# Reading a minibinder's interface with RimM

The target is RimM, a 16S rRNA processing protein from a Bacillota bacterium, and its sequence here may cover only one domain. The site runs along a helical surface and onto a neighboring strand. A 72-residue minibinder lies against it, mostly through its second helix.

Target sequence: MARVTIKRPVTVKVIVTETFKAAMLASLEESINEIDLQLKQMEFQAKRFLADLEKQSPQQVISARSQIESEREKRREARERLLAEAQEVAKWEIGQEVTQGVVEGLVDIGIGDDLRKIMATEIIVKDGIVAEIREGNIPEADGEGG

Starting binder: NERLRRFFQRKVRILKRHRRRLERQLRAVKAISGDDDGPPAIRRINRKILIVEIKIGQGELMLRLIDLLDSN

Folding the sequences together gives this model.
Amino acid sequence: MARVTIKRPVTVKVIVTETFKAAMLASLEESINEIDLQLKQMEFQAKRFLADLEKQSPQQVISARSQIESEREKRREARERLLAEAQEVAKWEIGQEVTQGVVEGLVDIGIGDDLRKIMATEIIVKDGIVAEIREGNIPEADGEGG
Amino acid sequence: NERLRRFFQRKVRILKRHRRRLERQLRAVKAISGDDDGPPAIRRINRKILIVEIKIGQGELMLRLIDLLDSN
């Protein structure tokens, strides 16, 4: 009886709990706070350099201001992106499933196996615990002889 | 100041190495799950890369400003 072992994708879904949603929002808030801190540090450092540059080489101040503004804009864009992500997470309903990712699993297959079912396997996780393993919708192919 | 320049050069080098590690991690996850950036695990790696890129940009800005001061 010929059988082979293959790697197949297994979709991992997470049930949105209050704990999971709160943790996601806290992580995003931490990232936004880090961007805000970096912006404040950059503005302080840049102001000191611009003051020195104006005394030493005032003709270069316009170029320096342009470079500083370019970096400031990158931080504004990053902050906006993270805020949009937080708004999306805030809309998650408790109990909904979100796809967290895909992992590889090993599976033995043989003649007669339904490849669609094998490739449709999902693991459902709730608060770090596997709550369900879904194996795709496959009719009973081997027929329990009735 | 040469000491200040070396400080930011080292900082940028370390950050770029960290970014490369994160990018490899991202590619590995995408090779399994596909190019969909929507899953939370991929979004988390992308957020880490975004923060590292901001820090690299700041370090590189400081190096350019030091060069402008030194060139006068």
């Amino acid at each position: 009886m010929a059988r082979v072992t293959i790697k197949r994708p297994v979709t991992v879904k997470v049930i949105v709990t209050e704990t999971f949603k709160a943790a996601m929002l806290a992580s995003l808030e931490e990232s936004i706070n880090e961007i805000d801190l970096q912006l404040k540090q950059m503005e302080f450092q840049a102001k000191r350099f611009l003051a020195d540059l104006e005394k030493q080489s005032p003709q270069q101040v316009i170029s320096a201001r342009s470079q500083i503004e370019s970096e400031r804009e990158k931080r504004r864009e990053a902050r906006e992106r993270l805020l949009a992500e937080a708004q999306e997470v805030a809309k998650w309903e408790i109990g909904q499933e979100v796809t967290q990712g895909v992992v590889e699993g090993l599976v033995d297959i043989g003649i007669g196996d339904d490849l669609r079912k094998i490739m449709a396997t999902e693991i459902i996780v709730k608060d770090g615990i596997v709550a369900e393993i879904r194996e795709g919708n496959i009719p009973e192919a081997d027929g329990e002889g009735g | 100041n040469e000491r200040l320049r070396r400080f930011f050069q080292r900082k940028v080098r370390i950050l770029k190495r960290h970014r490369r590690r994160l990018e490899r991690q991202l590619r590995a996850v995408k090779a399994i799950s596909g190019d969909d950036d929507g899953p939370p695990a991929i979004r988390r790696i992308n957020r880490k890369i975004l923060i590292v890129e901001i820090k690299i940009g700041q370090g590189e800005l400081m190096l350019r400003l030091i060069d402008l001061l030194d060139s006068n």

All structures and binding effects described here are computed predictions, not laboratory measurements. Each variant makes one mutation in the working design, the best binder so far, and is compared with it.

## 1. K55E

Binder K55, in the second helix, forms a salt bridge with target E34 and touches target Q38. What happens when its charge is reversed?

Result: The calculation strongly disfavors K55E. The glutamate hydrogen-bonds to target Q38 but puts a negative charge close to target E34. Trading attraction for repulsion probably costs far more than that hydrogen bond returns.

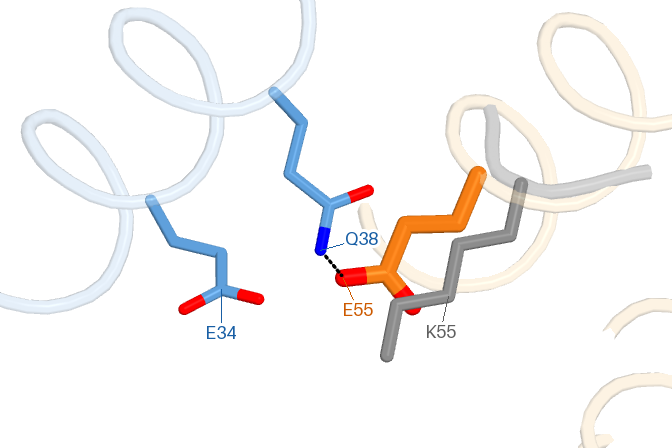
K55E with target E34 and Q38; in the close-ups, the old side chain is gray, the new one orange and target residues blue. Only one of the repeated predictions is pictured each time, with dashes for its possible hydrogen bonds; a bond that most other predictions lack is treated as absent in the text.

## 2. P39A

Binder P39 sits in the loop before the second helix, against target T99 and Q100. How does a more flexible alanine compare?

Result: The calculation is indifferent. Alanine keeps the contact with target Q100 and gives up target T99, suggesting that the proline ring contributes little here. The working design keeps P39.

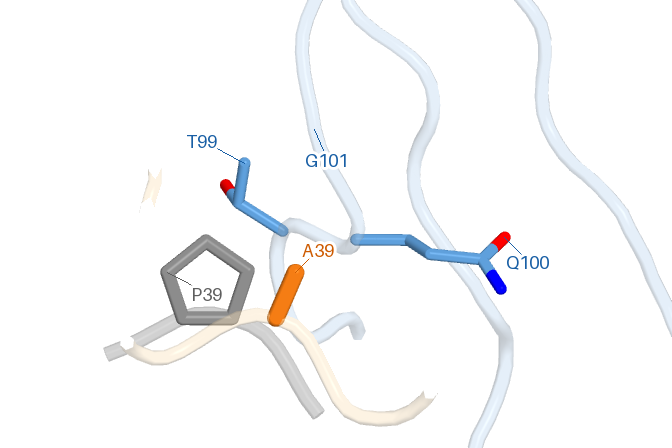
P39A near target T99, Q100 and G101.

## 3. Q58Y

Midway along the second helix, binder Q58 rests on target M42 and hydrogen-bonds to target Q45. What does tyrosine do here?

Result: Q58Y is neither favored nor disfavored. The ring lies against target Q38 and M42, but the hydrogen bond to target Q45 is gone. New packing may roughly offset the lost polar contact, and glutamine stays.

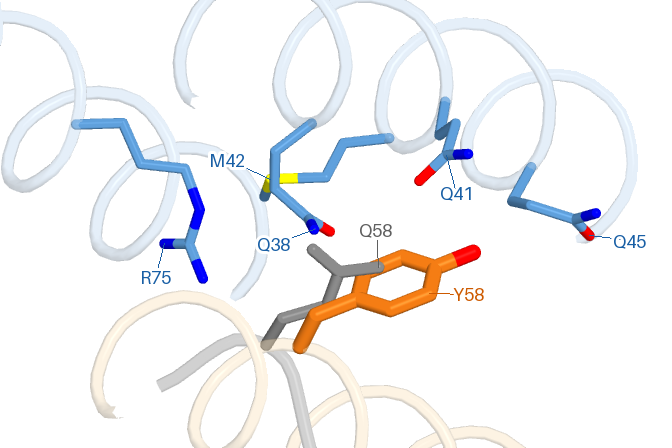
Q58Y among target Q38, Q41, M42, Q45 and R75.

## 4. L68V

Binder L68, near the end of the second helix, touches target L53. What follows from shortening it to valine?

Result: This variant is disfavored by the calculation. Valine still reaches target L53, but binder M62 and I66 lose contact with target F49. A shorter, beta-branched residue suits a helix less well and may shift how this end sits.

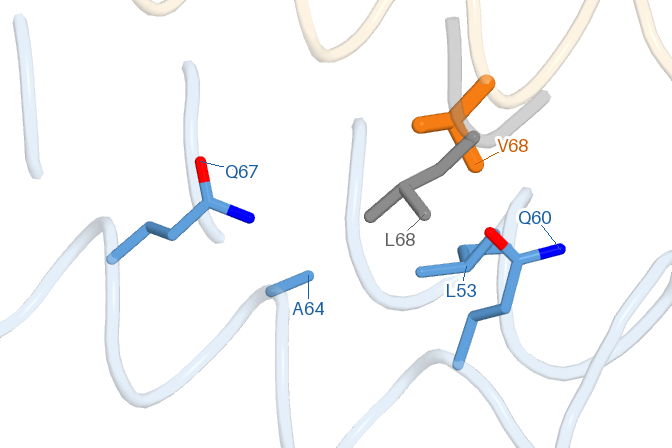
L68V with target L53, Q60, A64 and Q67.

## 5. S33V

Binder S33, at the end of the first helix, lies against target V102. How does nonpolar valine fare in its place?

Result: The calculation shows no preference. Valine touches target G101 instead, while binder I32 loses its contacts with target V102 and E104. This edge of the interface seems to tolerate rearrangement, and serine is retained.

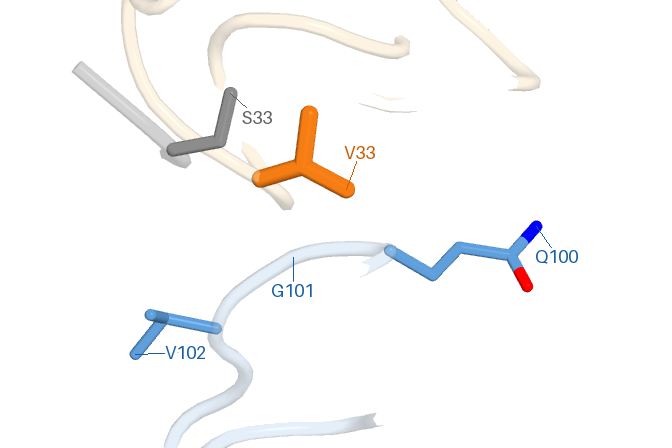
S33V beside target Q100, G101 and V102.

## 6. L69M

Binder L69 meets target F49, D52 and L53 at the far end of the second helix. Does methionine change the picture?

Result: L69M comes out about level and is not adopted. Methionine reaches the same target residues, so a flexible hydrophobic chain apparently covers this patch as well as leucine does.

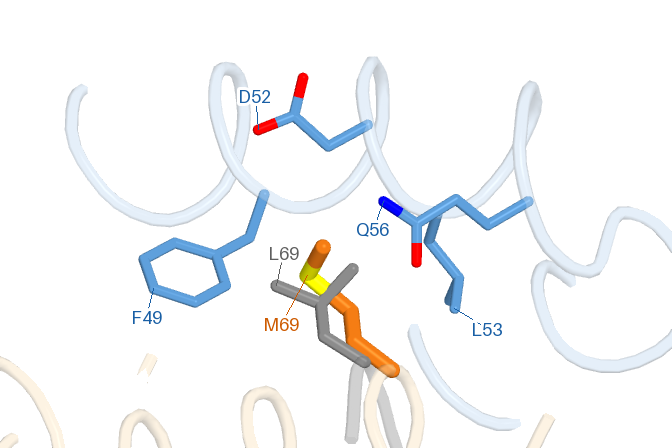
L69M with target F49, D52, L53 and Q56.

## 7. L50F

In the second helix, binder L50 nestles against target A78 and L82. What is the effect of a larger, aromatic side chain?

Result: L50F is heavily disfavored by the calculation. Phenylalanine loses both partners and only grazes target R81, and binder I32, S33 and K55 shed contacts too. The rigid ring probably does not fit where leucine sits, disturbing the interface beyond its own position.

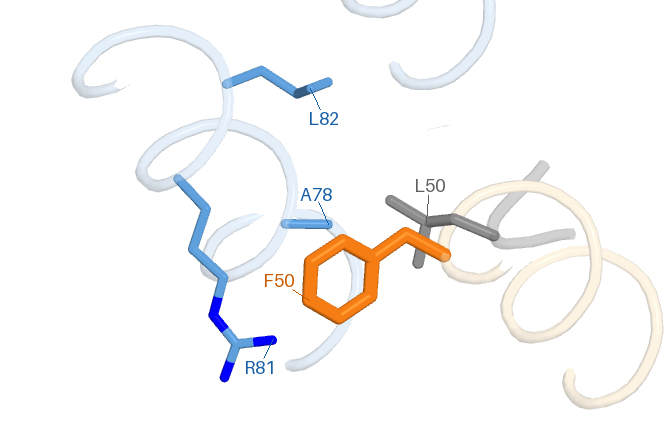
L50F near target A78, R81 and L82.

## 8. Q58H

Binder Q58 still touches target M42 and hydrogen-bonds to target Q45. How does histidine compare?

Result: The calculation favors Q58H, which becomes the working design. Histidine keeps both interactions and adds contact with target Q41. Its compact, polar ring appears to offer extra packing while preserving the hydrogen bond that tyrosine gives up.

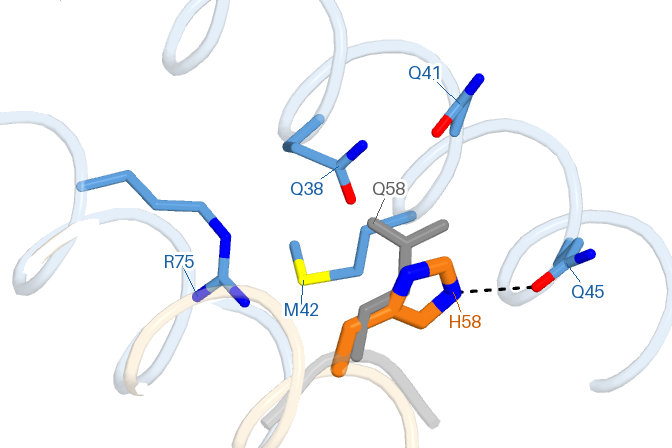
Q58H among target Q38, Q41, M42, Q45 and R75.

## 9. M62F

One helical turn further on, binder M62 lies against target Q45 and F49. What does phenylalanine make of this spot?

Result: The variant is disfavored by the calculation. The ring keeps those partners and adds target M42 and A46, so the contacts alone do not explain the outcome. Flexible methionine may simply fit with less strain.

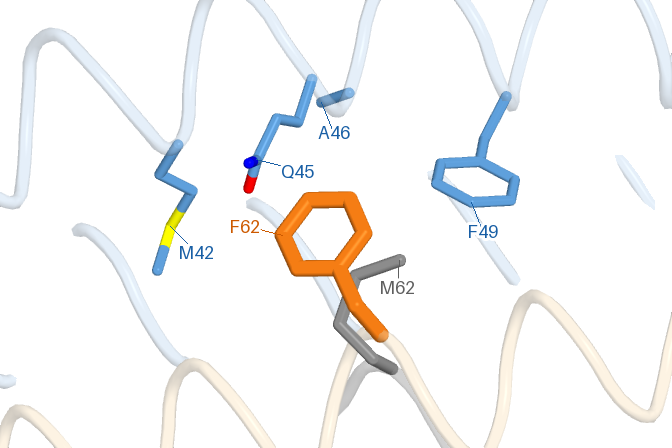
M62F with target M42, Q45, A46 and F49.

## 10. L50I

In the working design, binder L50 touches target A78. What happens with isoleucine, which is the same size but branches differently?

Result: The calculation finds little difference, so leucine remains. Isoleucine only brushes target A78 and R81. Since phenylalanine also makes little contact yet fares much worse, avoiding a bulky ring may matter more here than snug packing.

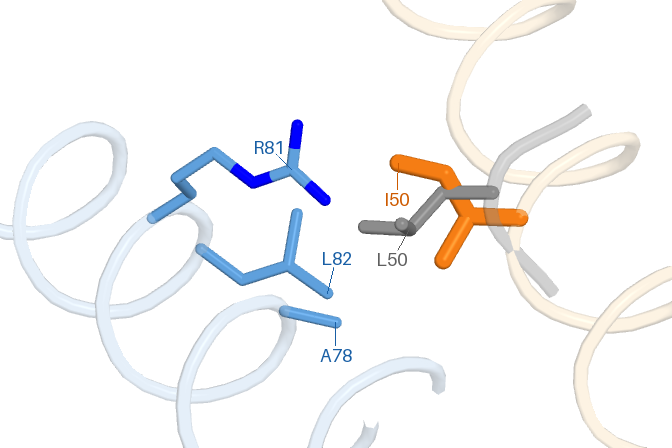
L50I near target A78, R81 and L82.

## 11. L65A

Binder L65, in the second helix, sits among target A46, F49 and A64. What comes of trimming it to alanine?

Result: The calculation disfavors L65A by a wide margin. Only the contact with target F49 survives, and binder L61 also loses target Q67 and E71. Leucine likely fills a hydrophobic hollow between the target's helices that a methyl group leaves mostly empty.

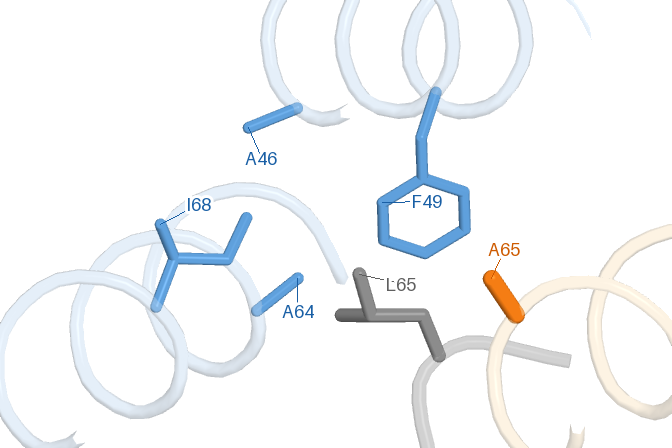
L65A with target A46, F49, A64 and I68.

## 12. F7Y

Binder F7 is in the first helix and has no consistent contact with the target. Does adding a hydroxyl group matter?

Result: F7Y is neutral in the calculation and is set aside. Tyrosine makes no lasting target contact either, which fits a conservative mutation away from the interface.

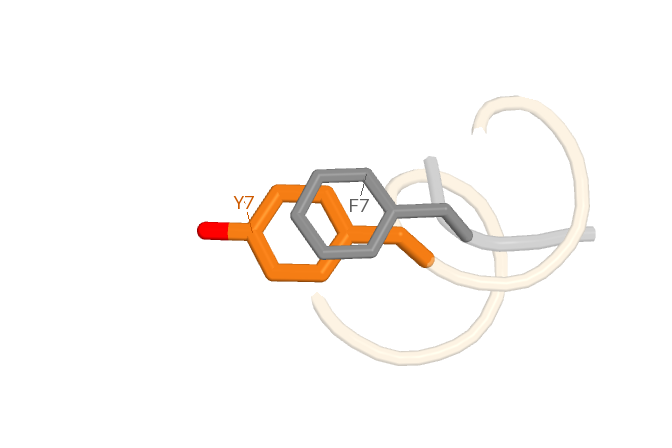
F7Y, with no target residue close enough to be drawn.

## 13. L65T

Binder L65 again starts against target A46, F49 and A64. How does small, polar threonine perform?

Result: L65T is strongly disfavored by the calculation. Threonine touches only target F49. Further away, binder R47 loses its hydrogen bond to target S27, and binder H58 parts from target M42. Like alanine, threonine seems too short to fill the hollow, and its hydroxyl is a poor match for nonpolar surroundings.

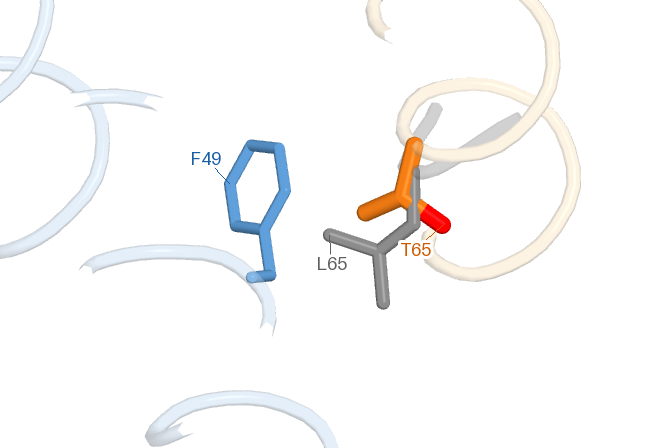
L65T with target F49, shown with the old binder laid onto the new pose.

## 14. P40V

Binder P40 begins the second helix and touches target Q100 on the strand. What changes with valine?

Result: P40V is favored by the calculation and joins Q58H in the working design. Valine contacts target M24 as well as Q100, and its backbone hydrogen-bonds to the backbone of target T99 and Q100. Proline has no amide hydrogen to donate, so replacing it probably allows better pairing with the strand, while the side chain finds a hydrophobic partner.

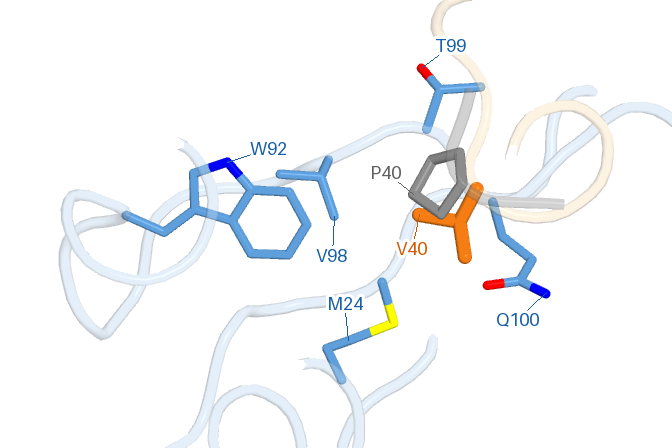
P40V with target M24, W92, V98, T99 and Q100.

## 15. L61Y

Binder L61, in the second helix, spans target M42, Q67, I68 and E71. How does tyrosine suit this position?

Result: The calculation disfavors the mutation. Tyrosine keeps target M42, I68 and E71 but loses Q67, and binder H58 no longer touches target Q41 or M42. The larger ring may push this stretch of helix out of its close fit.

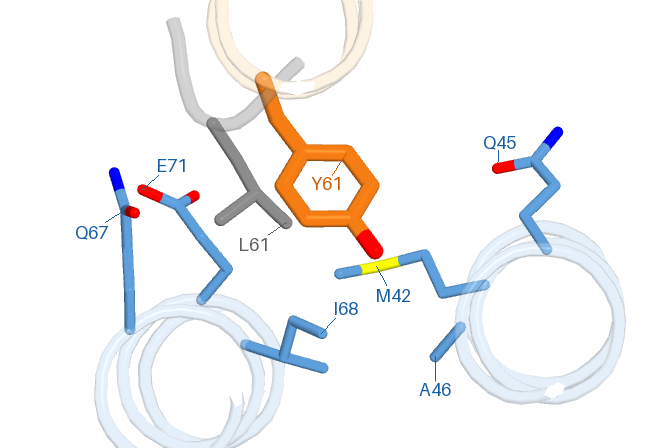
L61Y among target M42, Q45, A46, Q67, I68 and E71.

## 16. I32A

Binder I32, late in the first helix, rests on target V102 and E104. What does cutting it back to alanine do?

Result: The calculation rates the two about equally, and isoleucine stays. Alanine still touches target V102 but no longer E104. As with S33V, the details of packing on this part of the strand appear to matter little.

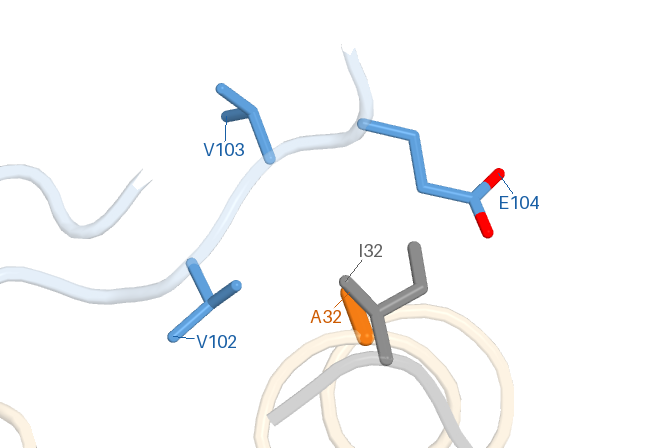
I32A beside target V102, V103 and E104.

## 17. R44Y

Binder R44, early in the second helix, makes only glancing contact with target Q100. What if it becomes tyrosine?

Result: R44Y is neither favored nor disfavored, and it is not carried forward. Tyrosine merely skims target S27. Binder R47 exchanges its salt bridge with target E85 for a hydrogen bond to target S31, so nearby gains and losses may cancel.

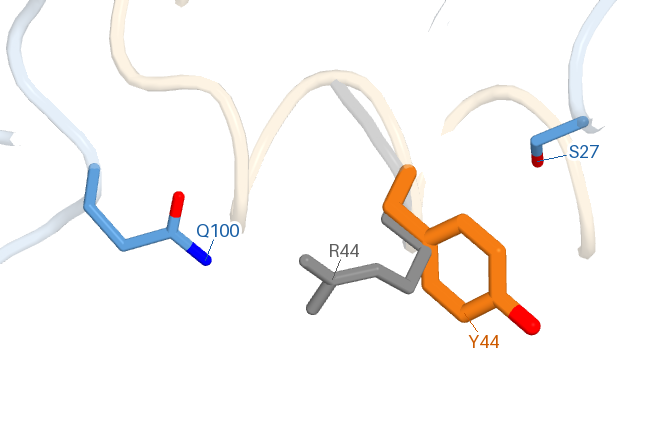
R44Y near target S27 and Q100.

## 18. L69I

Binder L69 covers target F49, D52 and L53. How does isoleucine compare?

Result: The calculation sees essentially no change, and leucine is kept. Isoleucine holds target F49 and L53 while letting go of D52. Together with L69M, this suggests that covering the hydrophobic pair is enough, whatever the exact shape.

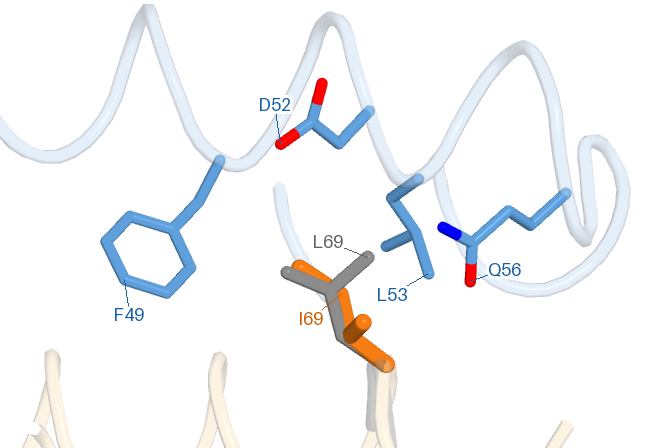
L69I with target F49, D52, L53 and Q56.

## The final design

The best design overall carries P40V and Q58H. The calculation strongly favors it over the starting binder and predicts its interface with confidence, though real binding remains unknown.

Final binder: NERLRRFFQRKVRILKRHRRRLERQLRAVKAISGDDDGPVAIRRINRKILIVEIKIGHGELMLRLIDLLDSN

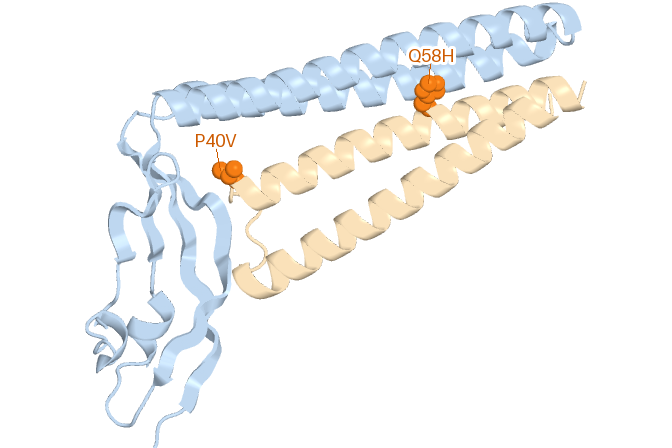
The final complex, with the target pale blue, the binder pale orange and the side chains that differ from the start as orange spheres.

## What RimM wants from a binder

The predictions favor a long helix with well-fitted aliphatic side chains. Binder position 65 is best served by leucine, which reaches target A46, F49 and A64; alanine and threonine are both costly. Around it, the binder's L61, M62 and L68 are preferred to the replacements tried. Binder position 50 accepts leucine or isoleucine, and 69 accepts either of these or methionine.

Among polar contacts, the predictions favor lysine at binder position 55, opposite target E34, and histidine at 58, which packs while hydrogen-bonding to target Q45. At binder position 40 they prefer valine, with its backbone paired to the target strand and its side chain against target M24. Binder R43 and R47 also form modelled salt bridges, with target E85 and, for R43, E88, but neither is mutated, so their importance is untested.

Binder positions 7, 32, 33, 39 and 44 tolerate the mutations tried. The predictions argue against a negative charge at binder position 55, short side chains at 65 or 68, and large aromatic rings at 50, 61 or 62, even when a ring touches more of the target.